# Designing a minibinder against a RelE/ParE family toxin

The target is a bacterial type II toxin-antitoxin system RelE/ParE family toxin.

Target sequence: MTLQVFQSPLFERQKKHLHPKEIGILDDVIRRLSDDPQIGQEKKGDLASVCVYKFKVKTRLLLLAYEFNESELLLISIESHQHFYRDLKRYIKA

Starting binder sequence: MEEEEEEELDNEDFRFFLARIADLLAELLEEEEEEEEDDEDRKIAVRRYTSDDDGDATTYYLSRRRFRRIMRKLRNRYNKLSQ

Modelled complex:
């Protein structure tokens, strides 16, 4: 465990809405990211500083947005993949 | 049979995701304090995460200037999507 992990106010609020079983899995994911933050999906270009890691909990998928540097891992947000696509579909159909 | 949902985020999906995050974070920070300008190095409380509960939780502060720079980059990508 080499990176110091921090959470944003948004992540902190969103985490409170997760089920306890999901929090346990999220904690395991965070430990893995603190050891190897490059396992998430990094996009090139202007998005280079923010990464997303998708992982499964029970029967749904969560998306964790984060950023890291040589010593720190900042957790930015956590939300369900289903809610994300629902909002995306509304956006592009508008 | 087969998975029906393509669950991989492509660039457009990813940009939309980040734009939503940027908006939510900006809204939260505006509720806290909005008149940050110049180089005032006012820090945002960023809490160290620990789930093992070992009592090693430490609160660290991220510079608001650095945070705003990240948010501005995310908003620029969102504006590109909404064009």
């Amino acid at each position: 465990m080499t990176l110091q992990v921090f959470q944003s106010p948004l992540f902190e609020r969103q985490k409170k809405h997760l089920h306890p079983k999901e929090i346990g899995i999220l904690d395991d994911v965070i430990r893995r990211l603190s050891d190897d933050p490059q396992i998430g999906q990094e996009k090139k270009g202007d998005l280079a500083s923010v990464c997303v890691y998708k992982f499964k909990v029970k029967t749904r998928l969560l998306l964790l947005a984060y950023e890291f540097n040589e010593s720190e891992l900042l957790l930015i947000s956590i939300e369900s993949h289903q809610h994300f696509y629902r909002d995306l579909k509304r956006y592009i159909k508008a | 049979m087969e998975e029906e949902e393509e669950e991989e985020l492509d660039n457009e999906d990813f940009r939309f995701f980040l734009a939503r995050i940027a908006d939510l974070l900006a809204e939260l920070l505006e509720e806290e304090e909005e008149e940050e300008e110049d180089d005032e190095d006012r820090k945002i409380a960023v809490r160290r995460y620990t789930s093992d509960d070992d009592g090693d939780a430490t609160t660290y502060y991220l510079s608001r200037r650095r945070f705003r720079r990240i948010m501005r980059k995310l908003r620029n990508r969102y504006n590109k999507l909404s064009q």

Every structure here, and every rise, fall or standstill in binding, is computed rather than measured.

## Round 1: Ser51Pro + Asp52Ser

Q: The starting binder has no reliable placement on the target, so its loop residues Ser51 and Asp52 have no assignable partners. Does Ser51Pro + Asp52Ser gain or lose predicted affinity?

A: Neither; predicted affinity is roughly conserved, and the placement stays uncertain. Only improvements are carried forward, so the start remains the working design.

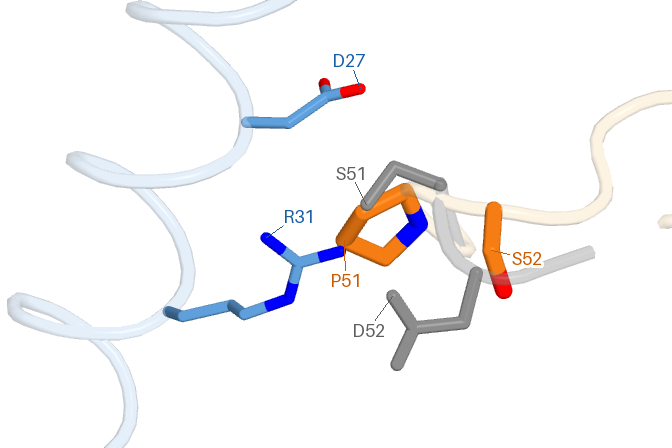
Ser51Pro + Asp52Ser near target Asp27 and Arg31, with old side chains gray, new ones orange and target residues blue. Here and below, any dashes link polar atoms that lie close in one sampled model; the text goes by what most predictions agree on, which may be fewer bonds.

## Round 2: Phe14Ile + Ser51Pro

Q: Binder Phe14, in the first helix, has no assignable partners either. Is Phe14Ile + Ser51Pro expected to bind less well than the working design?

A: No; better binding is expected, and this becomes the working design. Pro51 rests against target Asp27 and Arg31, perhaps stiffening the loop, while Ile14 finds no consistent partner. Proline brought no gain alongside Asp52Ser, so it cannot take sole credit.

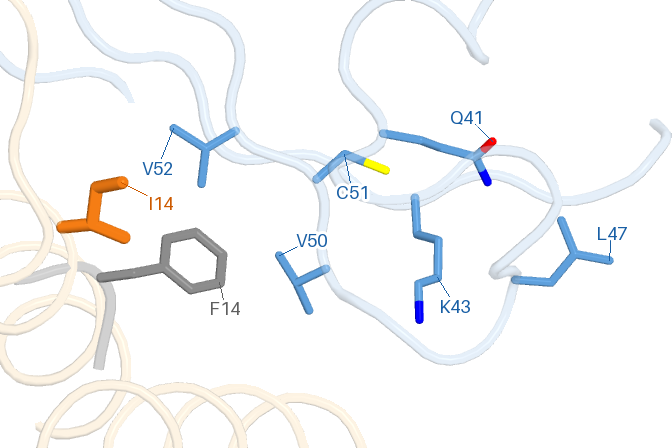
Phe14Ile near target Leu47, Val50 and Val52.

## Round 3: Val46Phe + Leu74Ala

Q: Binder Val46, in the first strand, lies against target Phe6, and Leu74, in the second helix, against target Val50. Would these mutations help or hurt?

A: Hurt, the prediction says, and the binder can no longer be placed reliably. Phenylalanine may crowd one hydrophobic contact, while alanine may leave a gap at the other.

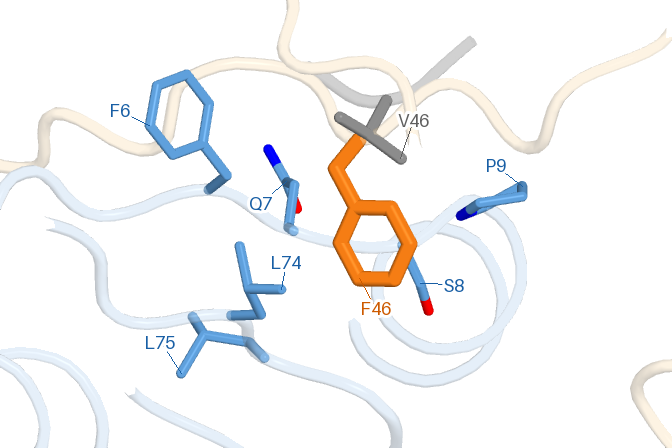
Val46Phe near target Phe6 and Pro9.

## Round 4: Ala45Val + Arg47Gln + Asp52Gln + Arg77Lys

Q: Binder Ala45 and Asp52 graze target Pro9 and Arg31. Arg47 pairs backbones with target Gln7 and forms a salt bridge with Glu12; Arg77 bonds to target Glu42 and the Val50 backbone. Does the variant gain or lose predicted affinity?

A: It loses much predicted affinity, and its position becomes uncertain. The arginines are plausible causes: glutamine lacks their charge, and lysine offers fewer hydrogen bonds.

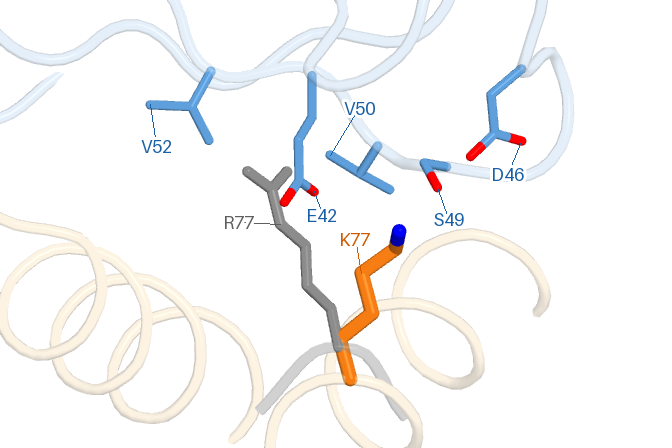
Arg77Lys laid onto the earlier pose, near target Glu42 and Val50.

## Round 5: Phe16Leu + Ile70Ala

Q: Binder Phe16 touches target Phe84, and Ile70, in the second helix, meets target Glu67 and Ile76. Is weaker binding predicted for this pair?

A: Yes, far weaker binding is predicted, with no dependable pose. Both mutations shrink hydrophobic side chains, and this round alone cannot separate their effects.

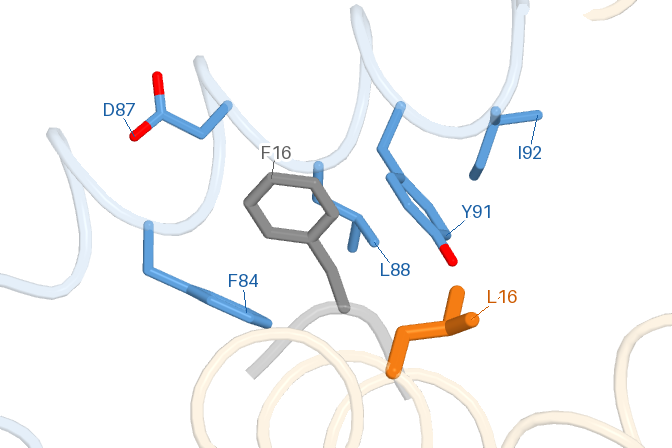
Phe16Leu near target Phe84 and Leu88.

## Round 6: Phe16Leu + Tyr60Ile

Q: Binder Phe16 touches target Phe84, while Tyr60, in the second strand, contacts target Phe6 and hydrogen-bonds to Glu72. Would this pair help or hurt?

A: Neither, really, as modelled. Leu16 still reaches target Phe84 and Ile60 still reaches Phe6, so the lost hydrogen bond seems dispensable. Since Phe16Leu is tolerated here, Ile70Ala is the likelier cause of the previous drop.

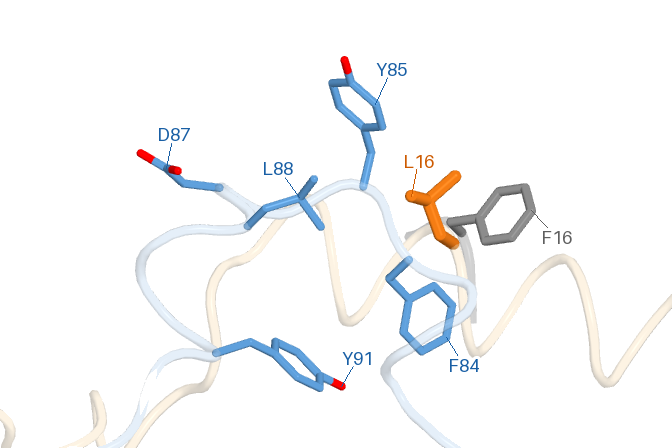
Phe16Leu near target Phe84, Tyr85 and Leu88.

## Round 7: Glu4Arg + Glu8Ser + Phe17His + Lys73His

Q: Binder Glu4 and Glu8 brush target Thr59 and Lys54. Phe17 sits among target Val52, Leu63, Ala65 and Phe84; Lys73 touches target Ala48 and Val50 and pairs with Glu67. Is predicted affinity gained or lost?

A: Predicted affinity falls sharply, and the pose becomes unreliable. Histidine probably suits neither site, being polar for the greasy patch and too weakly charged for the salt bridge.

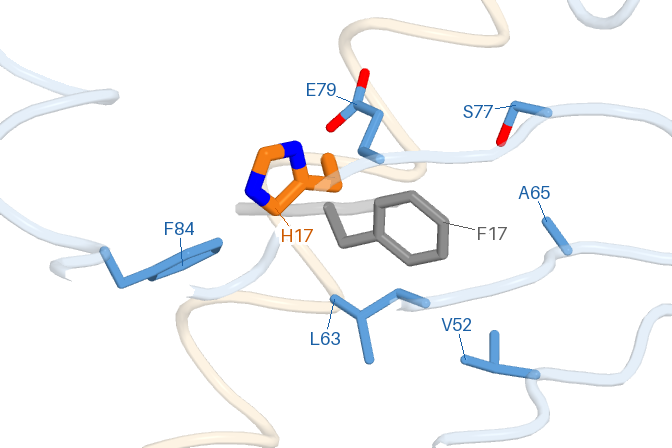
Phe17His near target Val52, Leu63, Ala65 and Phe84.

## Round 8: Glu8Ala + Phe17Leu + Pro51Lys + Tyr78Arg

Q: Binder Glu8 brushes target Lys54, Phe17 covers the patch around target Leu63, Pro51 meets target Asp27 and Arg31, and Tyr78 has no regular partner. Is weaker binding expected?

A: Yes, much weaker binding is expected, without a settled placement. Leucine may not match phenylalanine's shape, and lysine may loosen the loop while bringing positive charge near target Arg31.

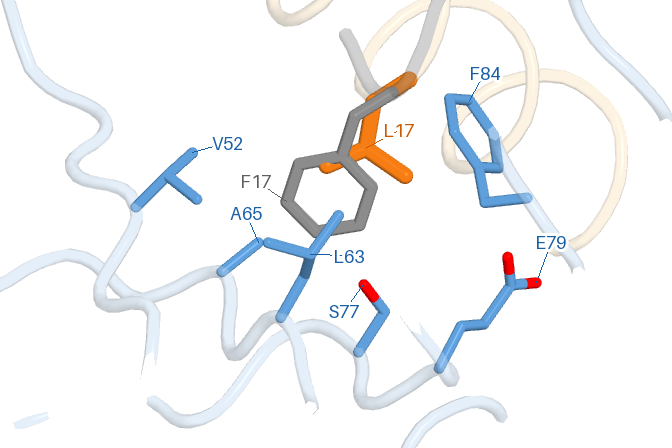
Phe17Leu near target Val52, Leu63 and Phe84.

## Round 9: Glu5Phe + Asp52Gly

Q: Binder Glu5, in the first helix, has no lasting target contact, and Asp52 only skims target Arg31. Would Glu5Phe + Asp52Gly help or hurt?

A: Help, by the prediction, and both join the working design. Gly52 makes a backbone hydrogen bond to target Asp27, perhaps because glycine lets the loop approach closely. Phe5 has no stable partner. Elsewhere, binder Lys80 gains a bond to target Ser49, while Arg77 loses its salt bridge to target Glu42.

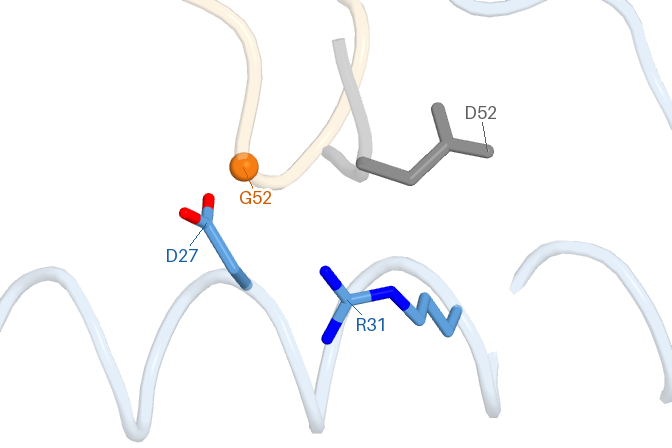
Asp52Gly near target Asp27 and Arg31.

## Round 10: Ile14Ala + Leu62Ile + Arg77Met + Lys80Glu

Q: Binder Ile14 grazes target Lys54, and Leu62 touches target Leu74. Arg77 bonds to the backbone of target Gly40 and Val50; Lys80 bonds to target Asp46 and Ser49. Does the variant gain or lose predicted affinity?

A: It loses predicted affinity. Ile62 keeps its contact, but Ala14 and Glu80 have none, and Met77 merely brushes target Val50. Methionine cannot supply arginine's hydrogen bonds, and target Glu42 and Asp46 probably repel glutamate.

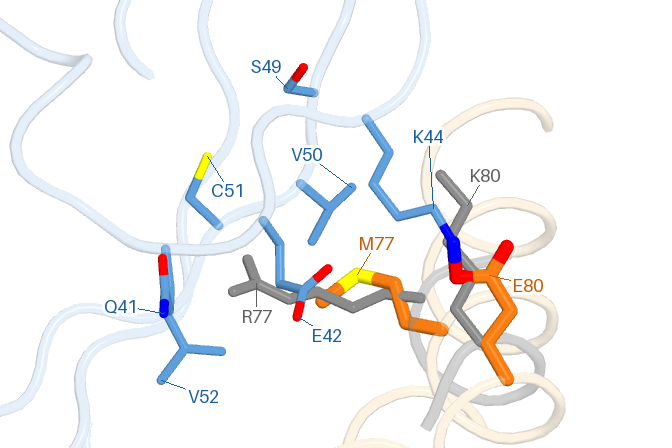
Arg77Met + Lys80Glu near target Glu42, Ser49 and Val50.

## Round 11: Arg47Asn + Pro51Asp

Q: Binder Arg47 bonds to target Gln7 and Glu12, and Pro51 nestles against target Asp27, Ile30 and Arg31. Is the variant predicted to bind less well than the working design?

A: Yes, far weaker binding is predicted, and the docking becomes uncertain. Asparagine cannot form the salt bridge, and aspartate would bring like charge toward target Asp27; either could be responsible.

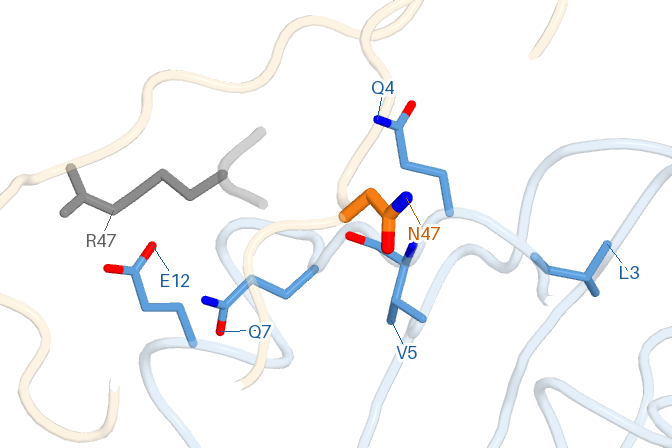
Arg47Asn laid onto the earlier pose, near target Gln7 and Glu12.

## Round 12: Asp10Gln + Asp13Ala + Leu24Asn + Gly55Asp

Q: In the binder's first helix, Asp13 touches target His81 and Leu24 touches target Leu10. Binder Asp10 and Gly55 lack consistent partners. Would these mutations help or hurt?

A: Help, with a large predicted gain, and all four enter the working design. Gln10 hydrogen-bonds to target Lys54 and Tyr85 and lies against Phe84. Ala13 skims target Leu61, Leu63 and His81, Asn24 keeps the old contact, and Asp55 has no regular partner. Binder Phe5 now reaches target Leu88 and Tyr91. Removing two charges may let the helix settle onto this largely hydrophobic surface, though no mutation is isolated.

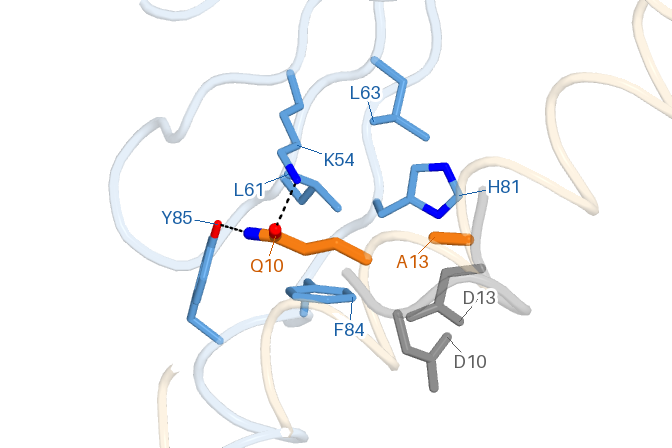
Asp10Gln + Asp13Ala near target Lys54, His81, Phe84 and Tyr85.

## Round 13: Leu9Val + Gly52Tyr + Ile70Arg + Arg77Asn

Q: Binder Leu9 touches target Phe84, Gly52 bonds to target Asp27, Ile70 meets target Glu67 and Ile76, and Arg77 bonds to target Gly40 and Val50. Is predicted affinity gained or lost?

A: Much predicted affinity is lost, along with any reliable pose. Tyrosine may crowd the loop, arginine may suit the hydrophobic contact poorly, and asparagine is probably too short to replace Arg77.

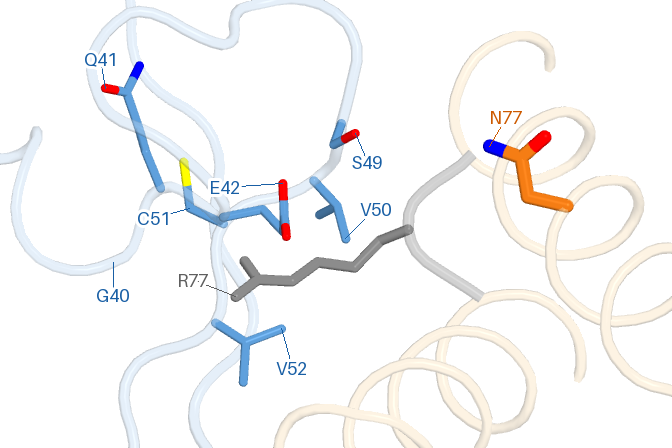
Arg77Asn laid onto the earlier pose, near target Gly40, Glu42 and Val50.

## Round 14: Phe17Trp + Leu18Ile + Tyr60Asn + Arg77Tyr

Q: Binder Phe17 covers target Leu63 to Ala65 and Ser77 to Glu79, and Leu18 grazes target Val50 and Val52. Tyr60 contacts target Gln4 and Phe6; Arg77 bonds to target Gly40 and Val50. Is weaker binding expected?

A: Yes, much weaker binding is expected. Trp17 makes broad contact and bonds to target Ser77, Ile18 skims target Leu47, and Asn60 retains target Phe6. However, Tyr77 loses arginine's bonds, and binder Phe5 leaves target Leu88 and Tyr91. The bulkier ring at position 17 may displace the helix.

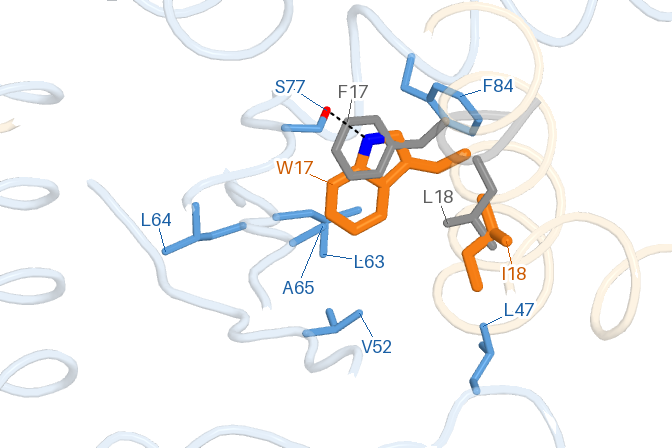
Phe17Trp + Leu18Ile near target Leu47, Leu63, Ala65 and Ser77.

## Round 15: Pro51Gln + Gly52Ile

Q: Binder Pro51 rests on target Asp27, Ile30 and Arg31, and the Gly52 backbone bonds to target Asp27. Would Pro51Gln + Gly52Ile help or hurt?

A: Hurt badly, as computed. Gln51 bonds to target Arg31 but loses Ile30, Ile52 has no lasting contact, and binder Asp54 loses its salt bridge to target Lys15. Proline and glycine probably support a turn that these replacements distort.

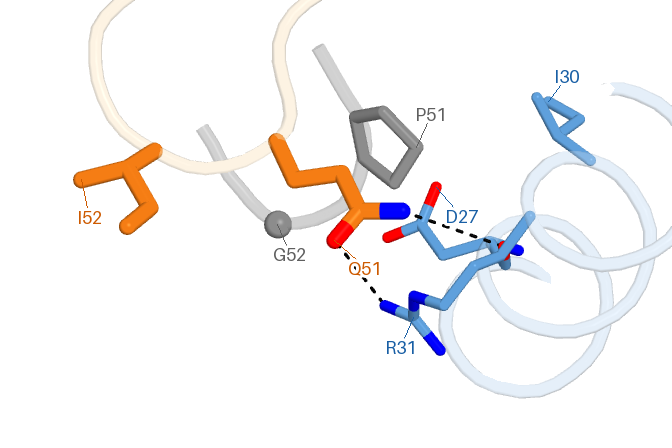
Pro51Gln + Gly52Ile near target Asp27, Ile30 and Arg31.

## Round 16: Leu9Tyr + Tyr60Leu + Lys73Phe + Lys80Arg

Q: Binder Leu9 touches target Phe84, and Tyr60 contacts target Gln4 and Phe6. Lys73 bonds to target Val50 and Glu67; Lys80 to target Glu42, Asp46 and Ser49. Does the variant gain or lose predicted affinity?

A: It loses predicted affinity by a wide margin. Tyr9 adds contacts with target Asp87 and Leu88, and Leu60 keeps target Phe6. But Phe73 loses both bonds and Arg80 retains only target Glu42, which likely weakens the second helix's hold.

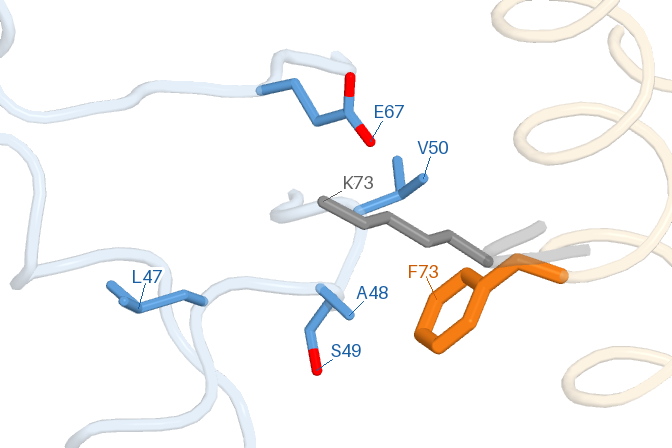
Lys73Phe near target Ser49, Val50 and Glu67.

## Round 17: Ile14Ala + Tyr60Arg + Arg77Ile + Lys80Glu

Q: Binder Ile14 now touches target Val52 and Leu63, and Tyr60 contacts target Gln4 and Phe6. Arg77 and Lys80 grip the target stretch from Gly40 to Val52. Is weaker binding predicted?

A: Yes, far weaker binding is predicted, and the binder shifts position. Arg60 gains a salt bridge to target Glu72, but Ala14 and Glu80 disengage and Ile77 only skims target Val50. As in round 10, removing positive charge beside acidic residues is a likely cost.

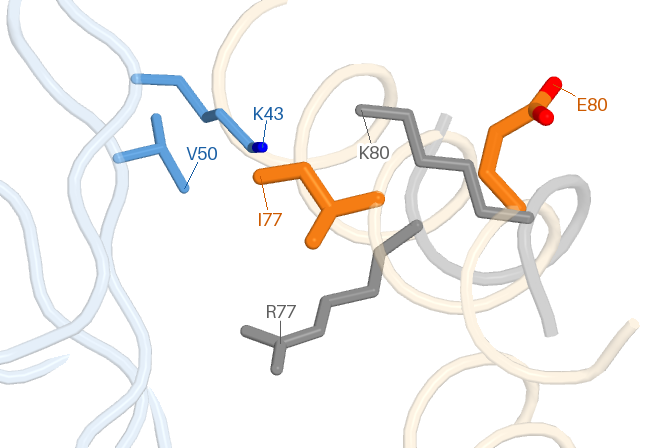
Arg77Ile + Lys80Glu near target Lys43 and Val50, with the old binder laid onto the new pose.

## Round 18: Phe5Leu + Tyr60Ala + Leu74Met + Arg77Tyr

Q: Binder Phe5 lies against target Leu88 and Tyr91, Tyr60 contacts target Gln4 and Phe6, Leu74 touches target Val50, and Arg77 bonds to target Gly40 and Val50. Would the mutations help or hurt?

A: Hurt, in the prediction. Leu5, Ala60 and Met74 keep their hydrophobic partners, though the bond to target Gln4 disappears. Tyr77 meets only target Lys43, making the loss of arginine's backbone bonds the leading suspect.

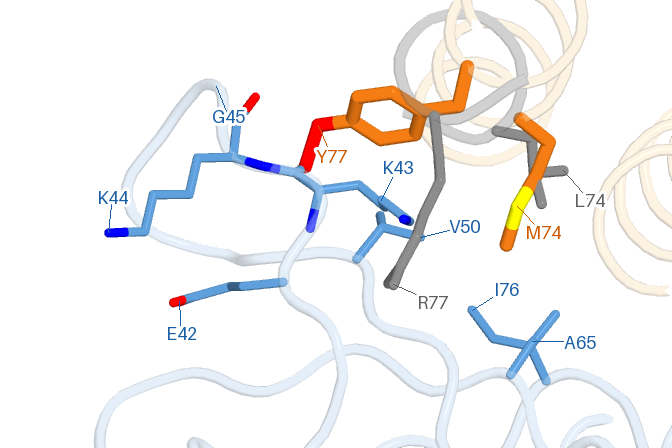
Arg77Tyr + Leu74Met near target Glu42, Lys43 and Val50.

## Round 19: Phe17Gln + Arg48Leu + Tyr49Thr + Leu74Ile

Q: Binder Phe17 covers the patch around target Leu63, Arg48 skims target Gln4 to Gln7, and Leu74 touches target Val50. Tyr49 pairs backbones with target Val5, contacts Phe11, Ile30 and Leu75, and bonds to Lys15 and Asp27. Is predicted affinity gained or lost?

A: Predicted affinity drops steeply, and the placement becomes uncertain. Threonine is probably too small for tyrosine's pocket, and glutamine too polar for phenylalanine's patch.

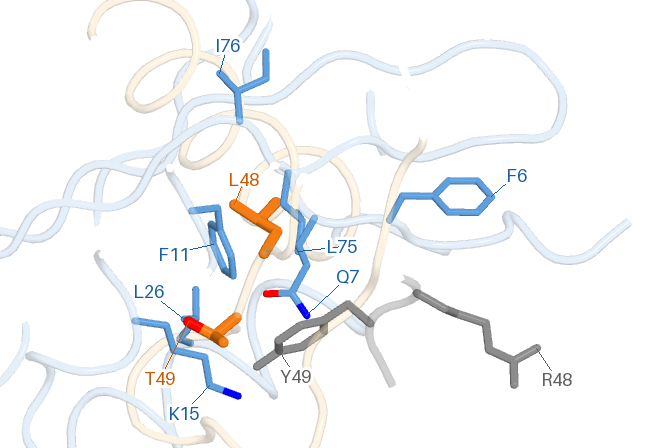
Tyr49Thr + Arg48Leu laid onto the earlier pose, near target Phe6, Phe11, Lys15 and Leu75.

## The final design

The best design comes from round 12, with a confidently modelled interface and far better predicted binding than the start. It carries Glu5Phe + Asp10Gln + Asp13Ala + Phe14Ile + Leu24Asn + Ser51Pro + Asp52Gly + Gly55Asp.

Final binder sequence: MEEEFEEELQNEAIRFFLARIADNLAELLEEEEEEEEDDEDRKIAVRRYTPGDDDDATTYYLSRRRFRRIMRKLRNRYNKLSQ

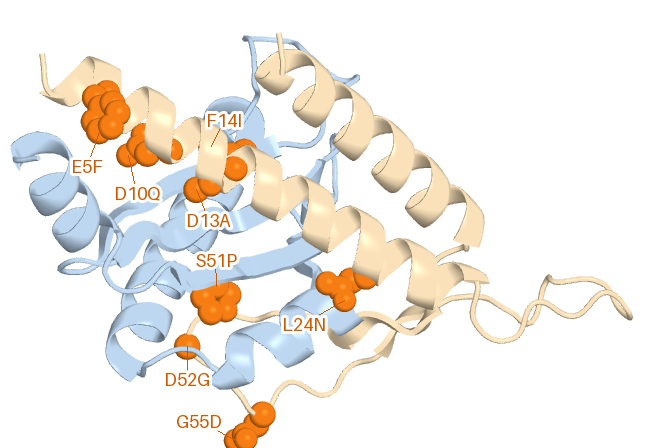
The final complex, with the target pale blue, the binder pale orange and side chains that differ from the start as orange spheres.

## What this target wants

Because mutations came in groups, these preferences are inferences. Along the binder's first helix, the predictions favor hydrophobic side chains at 5, 9 and 14, phenylalanine at 17 over target Leu63 and Ala65, and neutral Gln10 and Ala13.

In the binder's first strand and following loop, they favor Arg47 for target Glu12, Tyr49 for the pocket by target Phe11, and a Pro51 and Gly52 turn beside target Asp27. Position 60 appears to accept isoleucine as well as tyrosine.

In the second helix, they favor hydrophobic Ile70 and Leu74, Lys73 for target Glu67, Arg77 for the backbone of target Gly40 and Val50, and Lys80 for target Glu42 and Asp46. They disfavor replacing Phe17 or Arg77, shrinking Ile70, adding bulk at 52 and placing an acid at 80, even when a variant gains contacts elsewhere.